The target is the IrrE N-terminal-like domain-containing protein.

Target sequence (possibly a single domain): MKIPNKVKVGAIDYDVEMKPFIEANGSRNYQGACEYTKTEISILEDISEERKQDTFIHELTHAIFYEAGFEDQDEDVINRIGKVLHQVIEDNDFK

Starting nanobody, numbered sequentially along the chain: QVQLQESGGGLEQPGGSLRLSCATSGVTSTALYMGWYRQAPGKQRELVATFTISGRAEYADFVEGRFTISRDNAKNTVYLQMNGLRPEDTAVYYCHAVFLSDSPHKNDEYWGQGTQVTVSS

The two are predicted to dock like this:
């Protein structure tokens, strides 16, 4: 799939940015991030395109849960749903 | 077991130079990032310099061109050449490395034990 530079999630447009570093809470060990207040999804630029796609869907899944009203999110749930969502998007044609 | 081992710290005069080294063991892959943080007494740990696998370097503003980071990707080793040392550079310097993980969200992060740099006349 092609990673867009902007994605609408509910009524909110999220910017999708490739970054050399992703820092949160004093750590740079992130491969991706979803920042709800900035409406931004960040993806680490120094990884393969296939890994960028996996990361994008993971962070998009966070945005979907947040915009659906789930304030606290379990990373295991996000990982499991995100993997299936990625397969659904890749193996199907929706337009 | 991934381990980071710093060396090259010590006592130096203002205006002097030191070269820090950090060697990685226990891993066969190349780090996504390697770099240096420092922590002075009573202060929070802060970034000094970092170097990506693609050759991109980032320096904290306080470095002011005095330090140079370099990397040997084949050996997963990072160096920090510190010139024009000042008393405010006194701190414990920590090696930092991040390796790609199977997670789409977080990578594997490692820290060294630190090496003391002291600048006083």
């Amino acid at each position: 799939m092609k990673i867009p530079n902007k994605v609408k999630v509910g009524a909110i447009d999220y910017d999708v940015e490739m970054k050399p570093f992703i820092e949160a809470n004093g750590s740079r060990n992130y491969q991706g991030a979803c920042e709800y207040t900035k409406t931004e999804i960040s993806i680490l630029e120094d990884i393969s395109e296939e890994r960028k796609q996996d990361t994008f869907i993971h962070e998009l899944t966070h945005a979907i849960f947040y915009e659906a009203g789930f304030e606290d999110q379990d990373e295991d749930v996000i990982n499991r749903i995100g993997k299936v969502l990625h397969q659904v998007i890749e193996d199907n044609d929706f337009k | 077991q991934v381990q980071l081992q710093e060396s090259g710290g010590g006592l130096e005069q203002p205006g002097g130079s030191l070269r820090l080294s950090c060697a990685t063991s226990g891993v066969t892959s190349t780090a996504l990032y390697m770099g240096w943080y420092r922590q002075a007494p009573g202060k929070q740990r802060e970034l000094v310099a970092t170097f990506t696998i693609s050759g991109r370097a980032e320096y904290a503003d306080f470095v002011e061109g005095r330090f140079t980071i370099s990397r040997d990707n084949a050996k997963n080793t990072v160096y920090l050449q510190m010139n024009g040392l000042r008393p405010e550079d006194t701190a414990v310097y920590y090696c930092h490395a991040v390796f790609l993980s199977d997670s789409p969200h977080k990578n594997d992060e490692y820290w060294g034990q630190g090496t003391q740099v002291t600048v006083s006349s």

Nothing here was measured: all structures and effects on binding are a model's predictions.

## Candidate 1: T52->I + S54->P

For binding to the target, T52->I + S54->P is predicted to be harmful. Both mutations remove a hydroxyl from CDR2, and proline also constrains the backbone. Neither the starting design nor the variant docks reliably, so contacts cannot explain the loss. The starting design remains the parent.

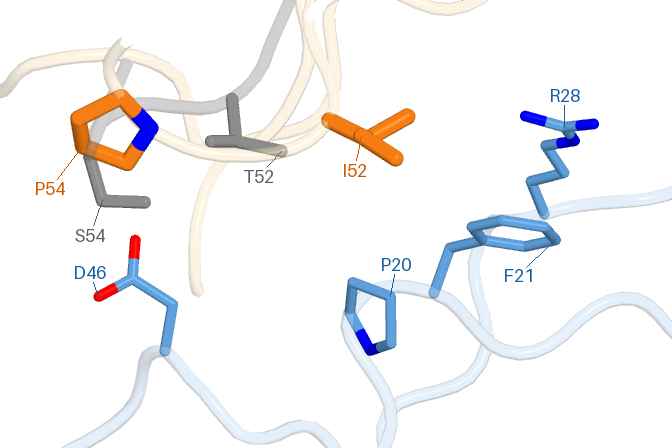
T52->I + S54->P, with old side chains in gray, new ones in orange, and target P20, F21, R28 and D46 in blue. Here and below, any dashes link polar atoms that lie close in one sampled model; the description keeps to bonds found in a majority of the models.

## Candidate 2: P104->M

For P104->M, the computed binding verdict is unfavorable, and the mutation is dropped. A flexible side chain replaces the proline ring and may loosen CDR3, but there is no dependable complex in which to check this.

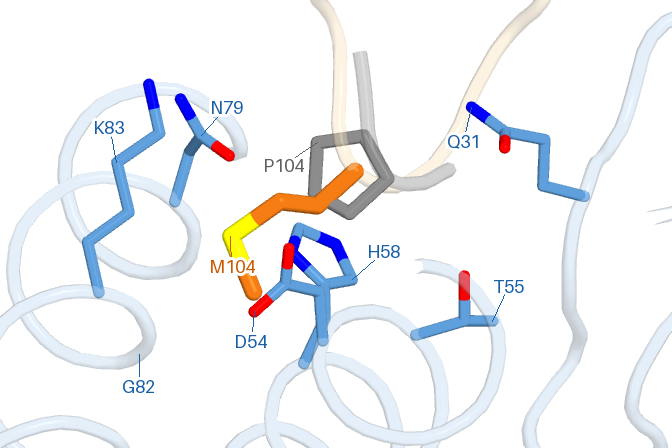
P104->M, shown with target residues including D54, T55 and H58.

## Candidate 3: Y33->W

The mutation modeled here is Y33->W, and it appears to leave binding essentially unaffected. A larger aromatic ring in CDR1 leaves the nanobody's placement as uncertain as before, and the parent is retained.

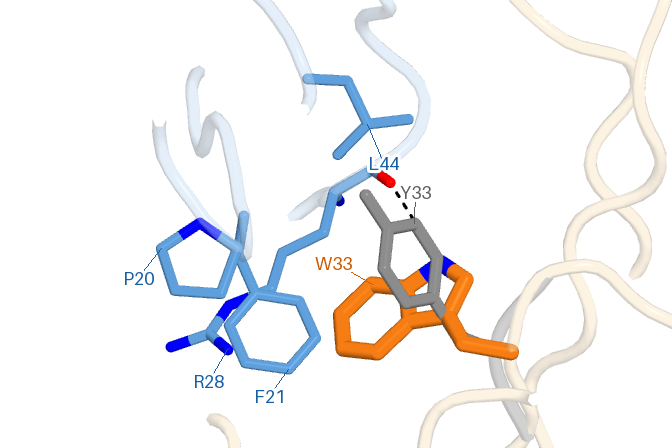
Y33->W beside target P20, F21, R28 and L44.

## Candidate 4: T30->D

Predicted engagement of the target by the T30->D variant is about unchanged. No clear binding mode emerges with or without this negative charge in CDR1, and the mutation is not kept.

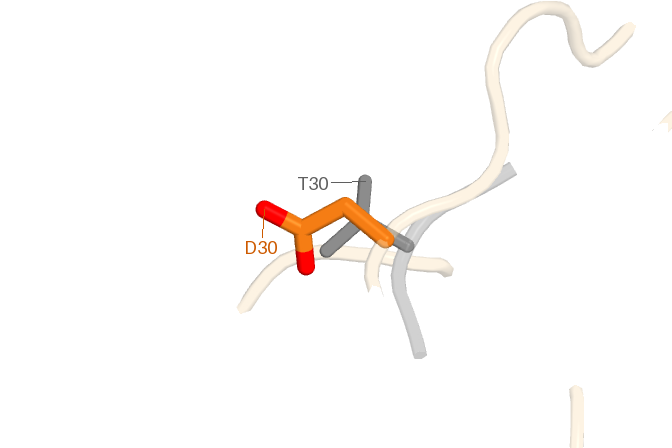
T30->D, with no target residue near enough to draw.

## Candidate 5: L32->V

Against the parent, the L32->V variant roughly ties on predicted affinity. Shortening this hydrophobic CDR1 side chain leaves the docking unresolved, and leucine stays.

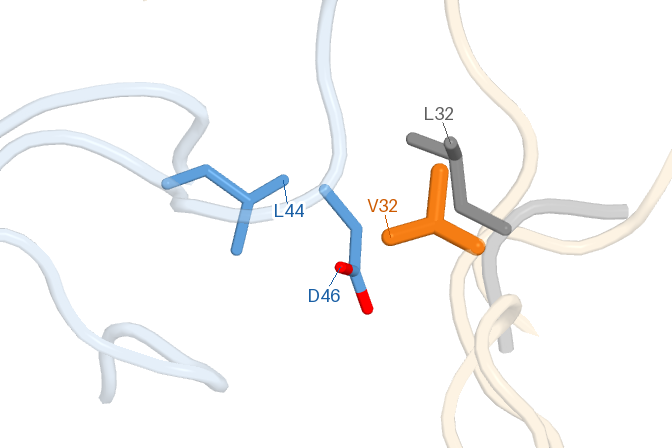
L32->V with target L44 and D46.

## Candidate 6: S101->L

For modeled binding, S101->L is harmful and is discarded. A small polar CDR3 residue becomes larger and hydrophobic, but neither version is placed reliably enough to reveal the cause.

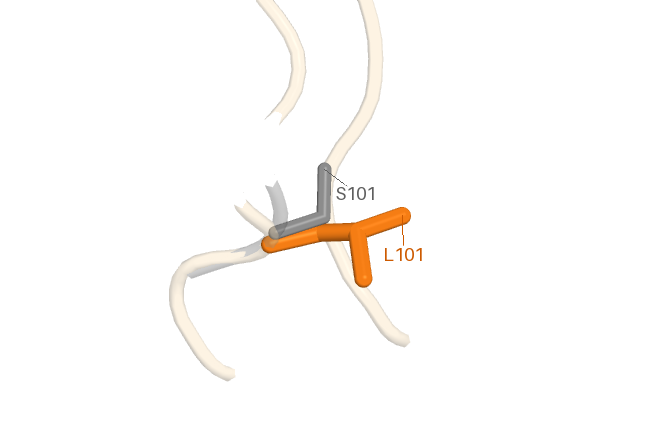
S101->L, with no target residue within drawing range.

## Candidate 7: N107->Q

For N107->Q, the predicted binding verdict is neutral. Unlike the parent, the variant adopts a defined position, with Q107 in CDR3 lying against target N29 and Q31 and hydrogen bonding to N29 backbone to backbone. These contacts bring no clear advantage, so asparagine is retained.

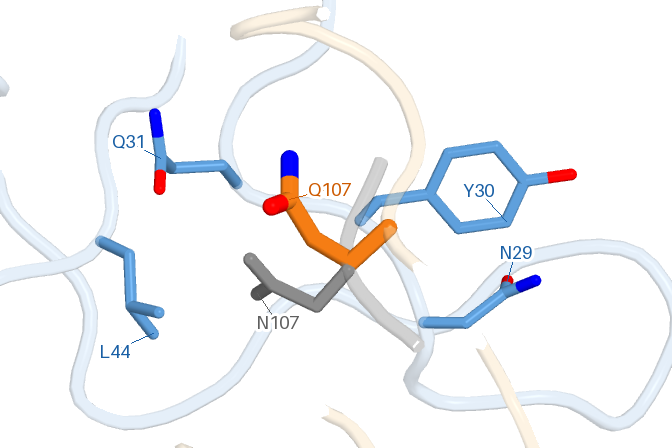
N107->Q with target N29, Y30, Q31 and L44.

## Candidate 8: Y33->L

The model next considers Y33->L, which appears to enhance binding. The tyrosine parent has no settled placement, whereas L33 in CDR1 rests against target F21 and R28. Since tryptophan makes little difference, a smaller aliphatic group may fit this surface better than either aromatic ring. This variant becomes the parent.

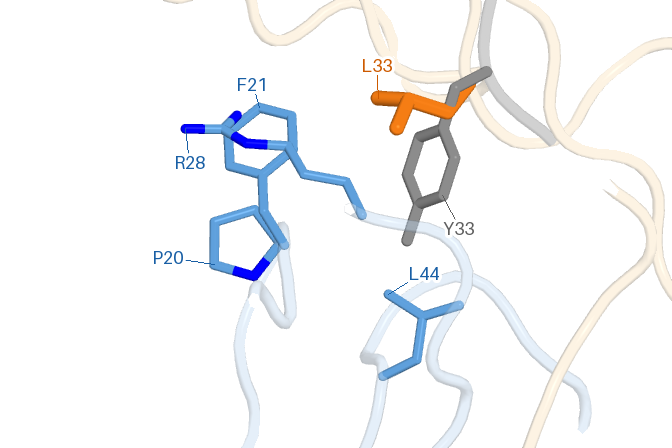
Y33->L beside target P20, F21, R28 and L44.

## Candidate 9: T52->V

Computed engagement of the target by the T52->V variant wanes. Binder T52 contacts target F21 in the parent, but with valine the complex is no longer well defined. The two side chains are similar in shape, suggesting that the hydroxyl matters, consistent with the earlier loss involving isoleucine. Threonine stays.

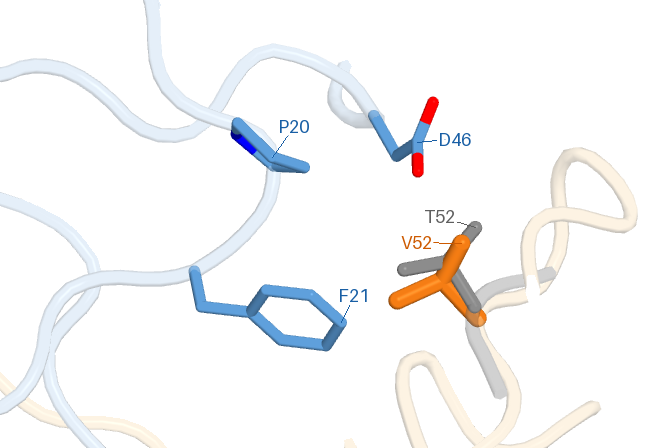
T52->V with target P20, F21 and D46.

## Candidate 10: R56->H + P104->L

Against the parent, the R56->H + P104->L variant loses heavily on predicted affinity and is rejected. In the parent, CDR2 residue R56 lies against target P20 and forms a salt bridge with E45. Binder P104 sits against target D54 and H58, its backbone hydrogen bonded to T55.

The variant loses reliable docking. Histidine, shorter and mostly neutral, probably cannot sustain the salt bridge, and leucine lacks proline's rigidity, but their effects cannot be separated.

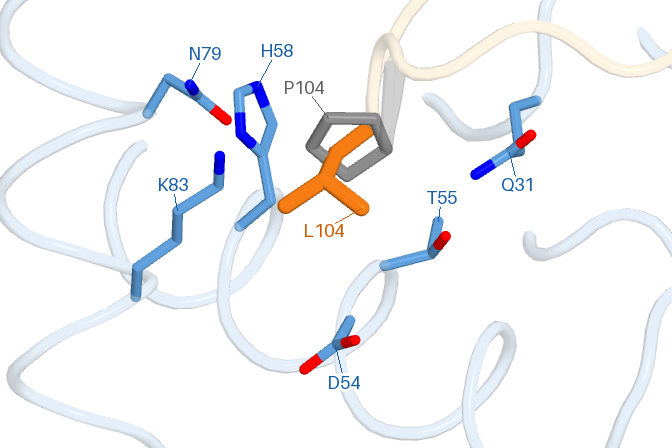
P104->L, shown with target residues including D54, T55 and H58.

## Candidate 11: E58->D + S103->N

For binding to the target, E58->D + S103->N is predicted to be beneficial. In CDR2, the shorter D58 preserves the contact with target F21 and the salt bridge to R28. In CDR3, N103 keeps the backbone hydrogen bond to target Q31.

The new contacts arise elsewhere: binder D102 forms a salt bridge with target R51, and binder E109 a hydrogen bond with target N29. CDR3 may be seated better, although neither mutation can be credited alone. Both are carried forward.

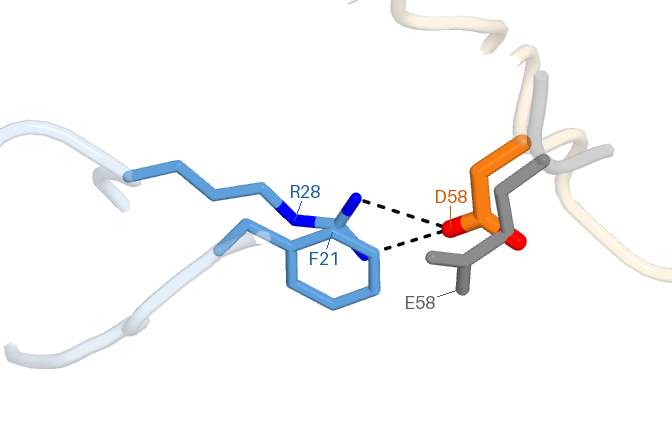
E58->D with target F21 and R28.

## Candidate 12: P104->N

For P104->N, the modeled binding verdict is unfavorable. Asparagine preserves proline's contacts with target D54, T55 and H58, and binder T50 gains packing against target R28, so contacts do not explain the decline. Together with the methionine and leucine variants, this suggests that proline helps shape CDR3. The parent stands.

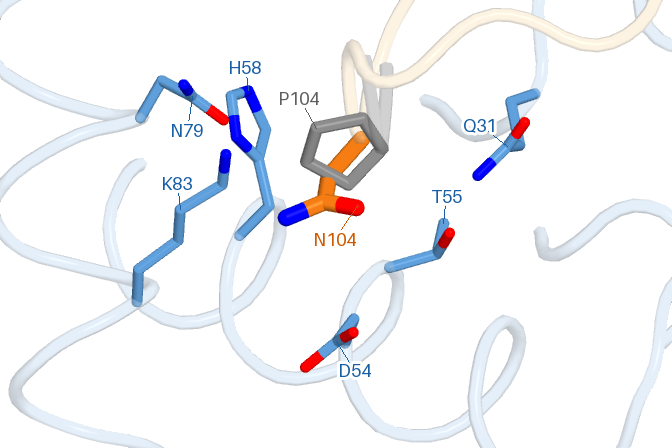
P104->N, shown with target residues including D54, T55 and H58.

## Candidate 13: S54->E + K106->Q

The pair modeled here is S54->E + K106->Q, and it appears to impair binding. Binder S54 hydrogen bonds to target D46, whereas glutamate presses a like charge against that aspartate. In CDR3, K106 touches target N29 and Y30, while glutamine retains only Y30. Repulsion, reduced packing or both may be responsible, and neither mutation is kept.

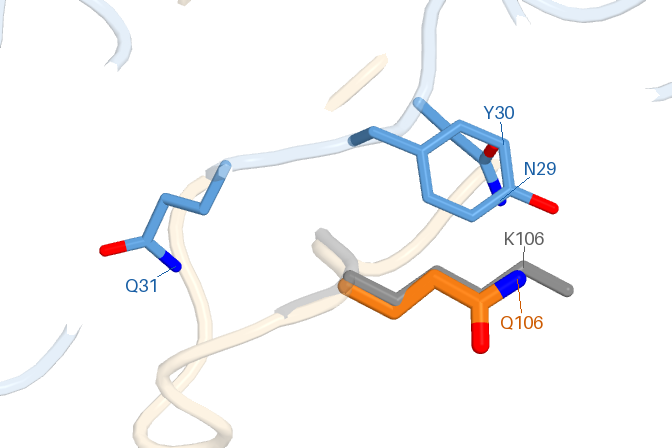
K106->Q with target N29, Y30 and Q31.

## Candidate 14: I53->S + N103->D

Predicted engagement of the target by the I53->S + N103->D variant weakens. In CDR2, I53 rests against target D46, which serine only grazes. Binder D103 keeps the backbone hydrogen bond to target Q31 but adds a negative charge next to binder D102. Either change could contribute, and the parent is retained.

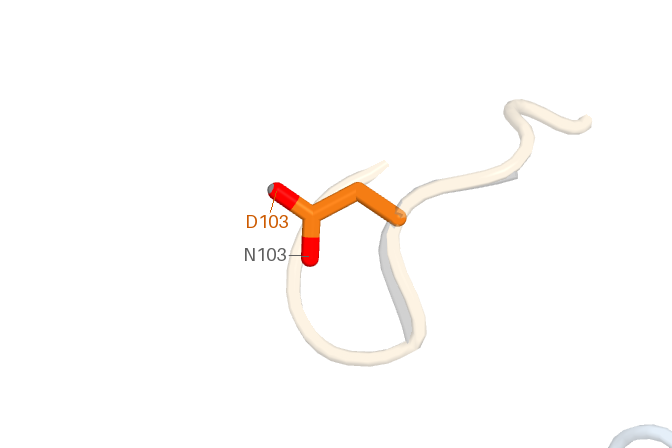
N103->D, with no target residue close enough to appear.

## Candidate 15: I53->V + L100->R

Against the parent, the I53->V + L100->R variant loses by a wide margin on computed affinity and is discarded. Valine maintains the contact with target D46. In CDR3, L100 lies against target R51, and arginine keeps that contact while bringing positive charges together. The hydrogen bonds from binder N103 to target Q31 and binder E109 to target N29 also disappear. Repulsion is a plausible cause, although L100->R is not tested alone.

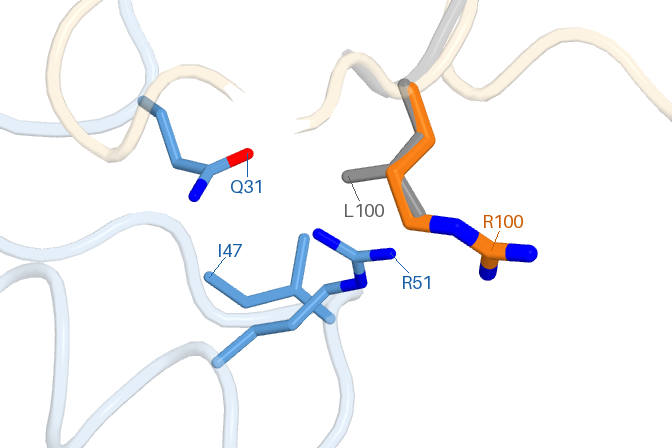
L100->R with target Q31, I47 and R51.

## Candidate 16: T50->S

For predicted binding, T50->S is beneficial and is kept. Both threonine and serine at this CDR2 position hydrogen bond to target R28, so the contacts offer no direct explanation. Removing the methyl group may let the hydroxyl orient more freely.

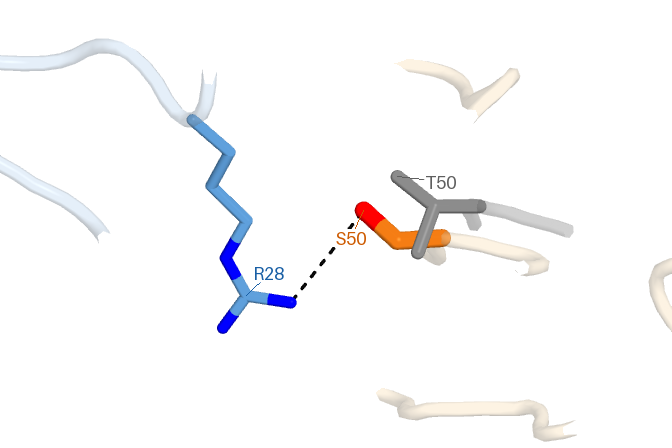
T50->S with target R28.

## Final design

The best design carries Y33->L + T50->S + E58->D + S103->N. It is predicted to bind far better than the starting nanobody, with moderate confidence in the modeled interface.

Final sequence: QVQLQESGGGLEQPGGSLRLSCATSGVTSTALLMGWYRQAPGKQRELVASFTISGRADYADFVEGRFTISRDNAKNTVYLQMNGLRPEDTAVYYCHAVFLSDNPHKNDEYWGQGTQVTVSS

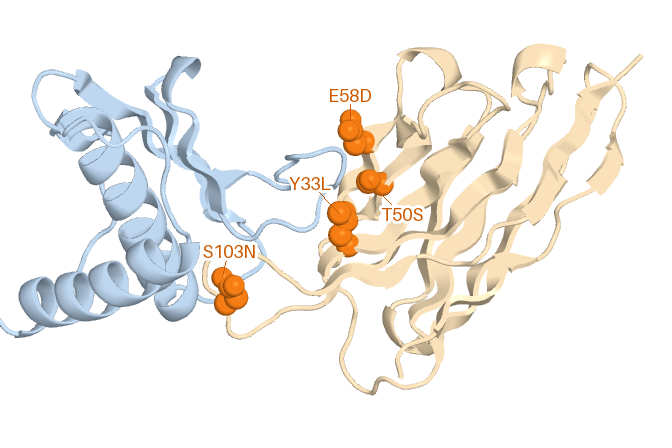
The whole final complex, with the target in pale blue, the binder in pale orange and side chains that differ from the start as orange spheres.

## What the target wants from a binder

Around target F21 and R28, the predictions favor compact binder side chains: aliphatic L33, a small hydroxyl at S50 and acidic D58, whose advantage over glutamate is seen only alongside S103->N. Elsewhere in CDR2, they favor keeping T52 against target P20, hydrophobic I53 and hydrogen-bonding S54 at target D46, and positive R56 opposite target E45.

In CDR3, the favored arrangement meets target R51 with nonpolar L100 and acidic D102, and sets rigid P104 against the target helix bearing D54, T55 and H58. Binder N103, H105 and N107 use their backbones to hydrogen bond along target N29 to G32. Binder H105 also contacts target Y30, H58, E59 and E75, while binder H96, V98, K106 and E109 engage the target loop at S27, N29 and Y30. The roles of binder H96, V98, D102, H105 and E109 rest on modeled contacts alone, as none is mutated.

The predictions disfavor aromatic bulk at binder position 33, loss of the hydroxyl at 52 and replacement of proline at 104. On the less direct evidence of paired mutations, they also argue against an acid facing target D46, a base facing target R51, and giving up the salt bridge to target E45.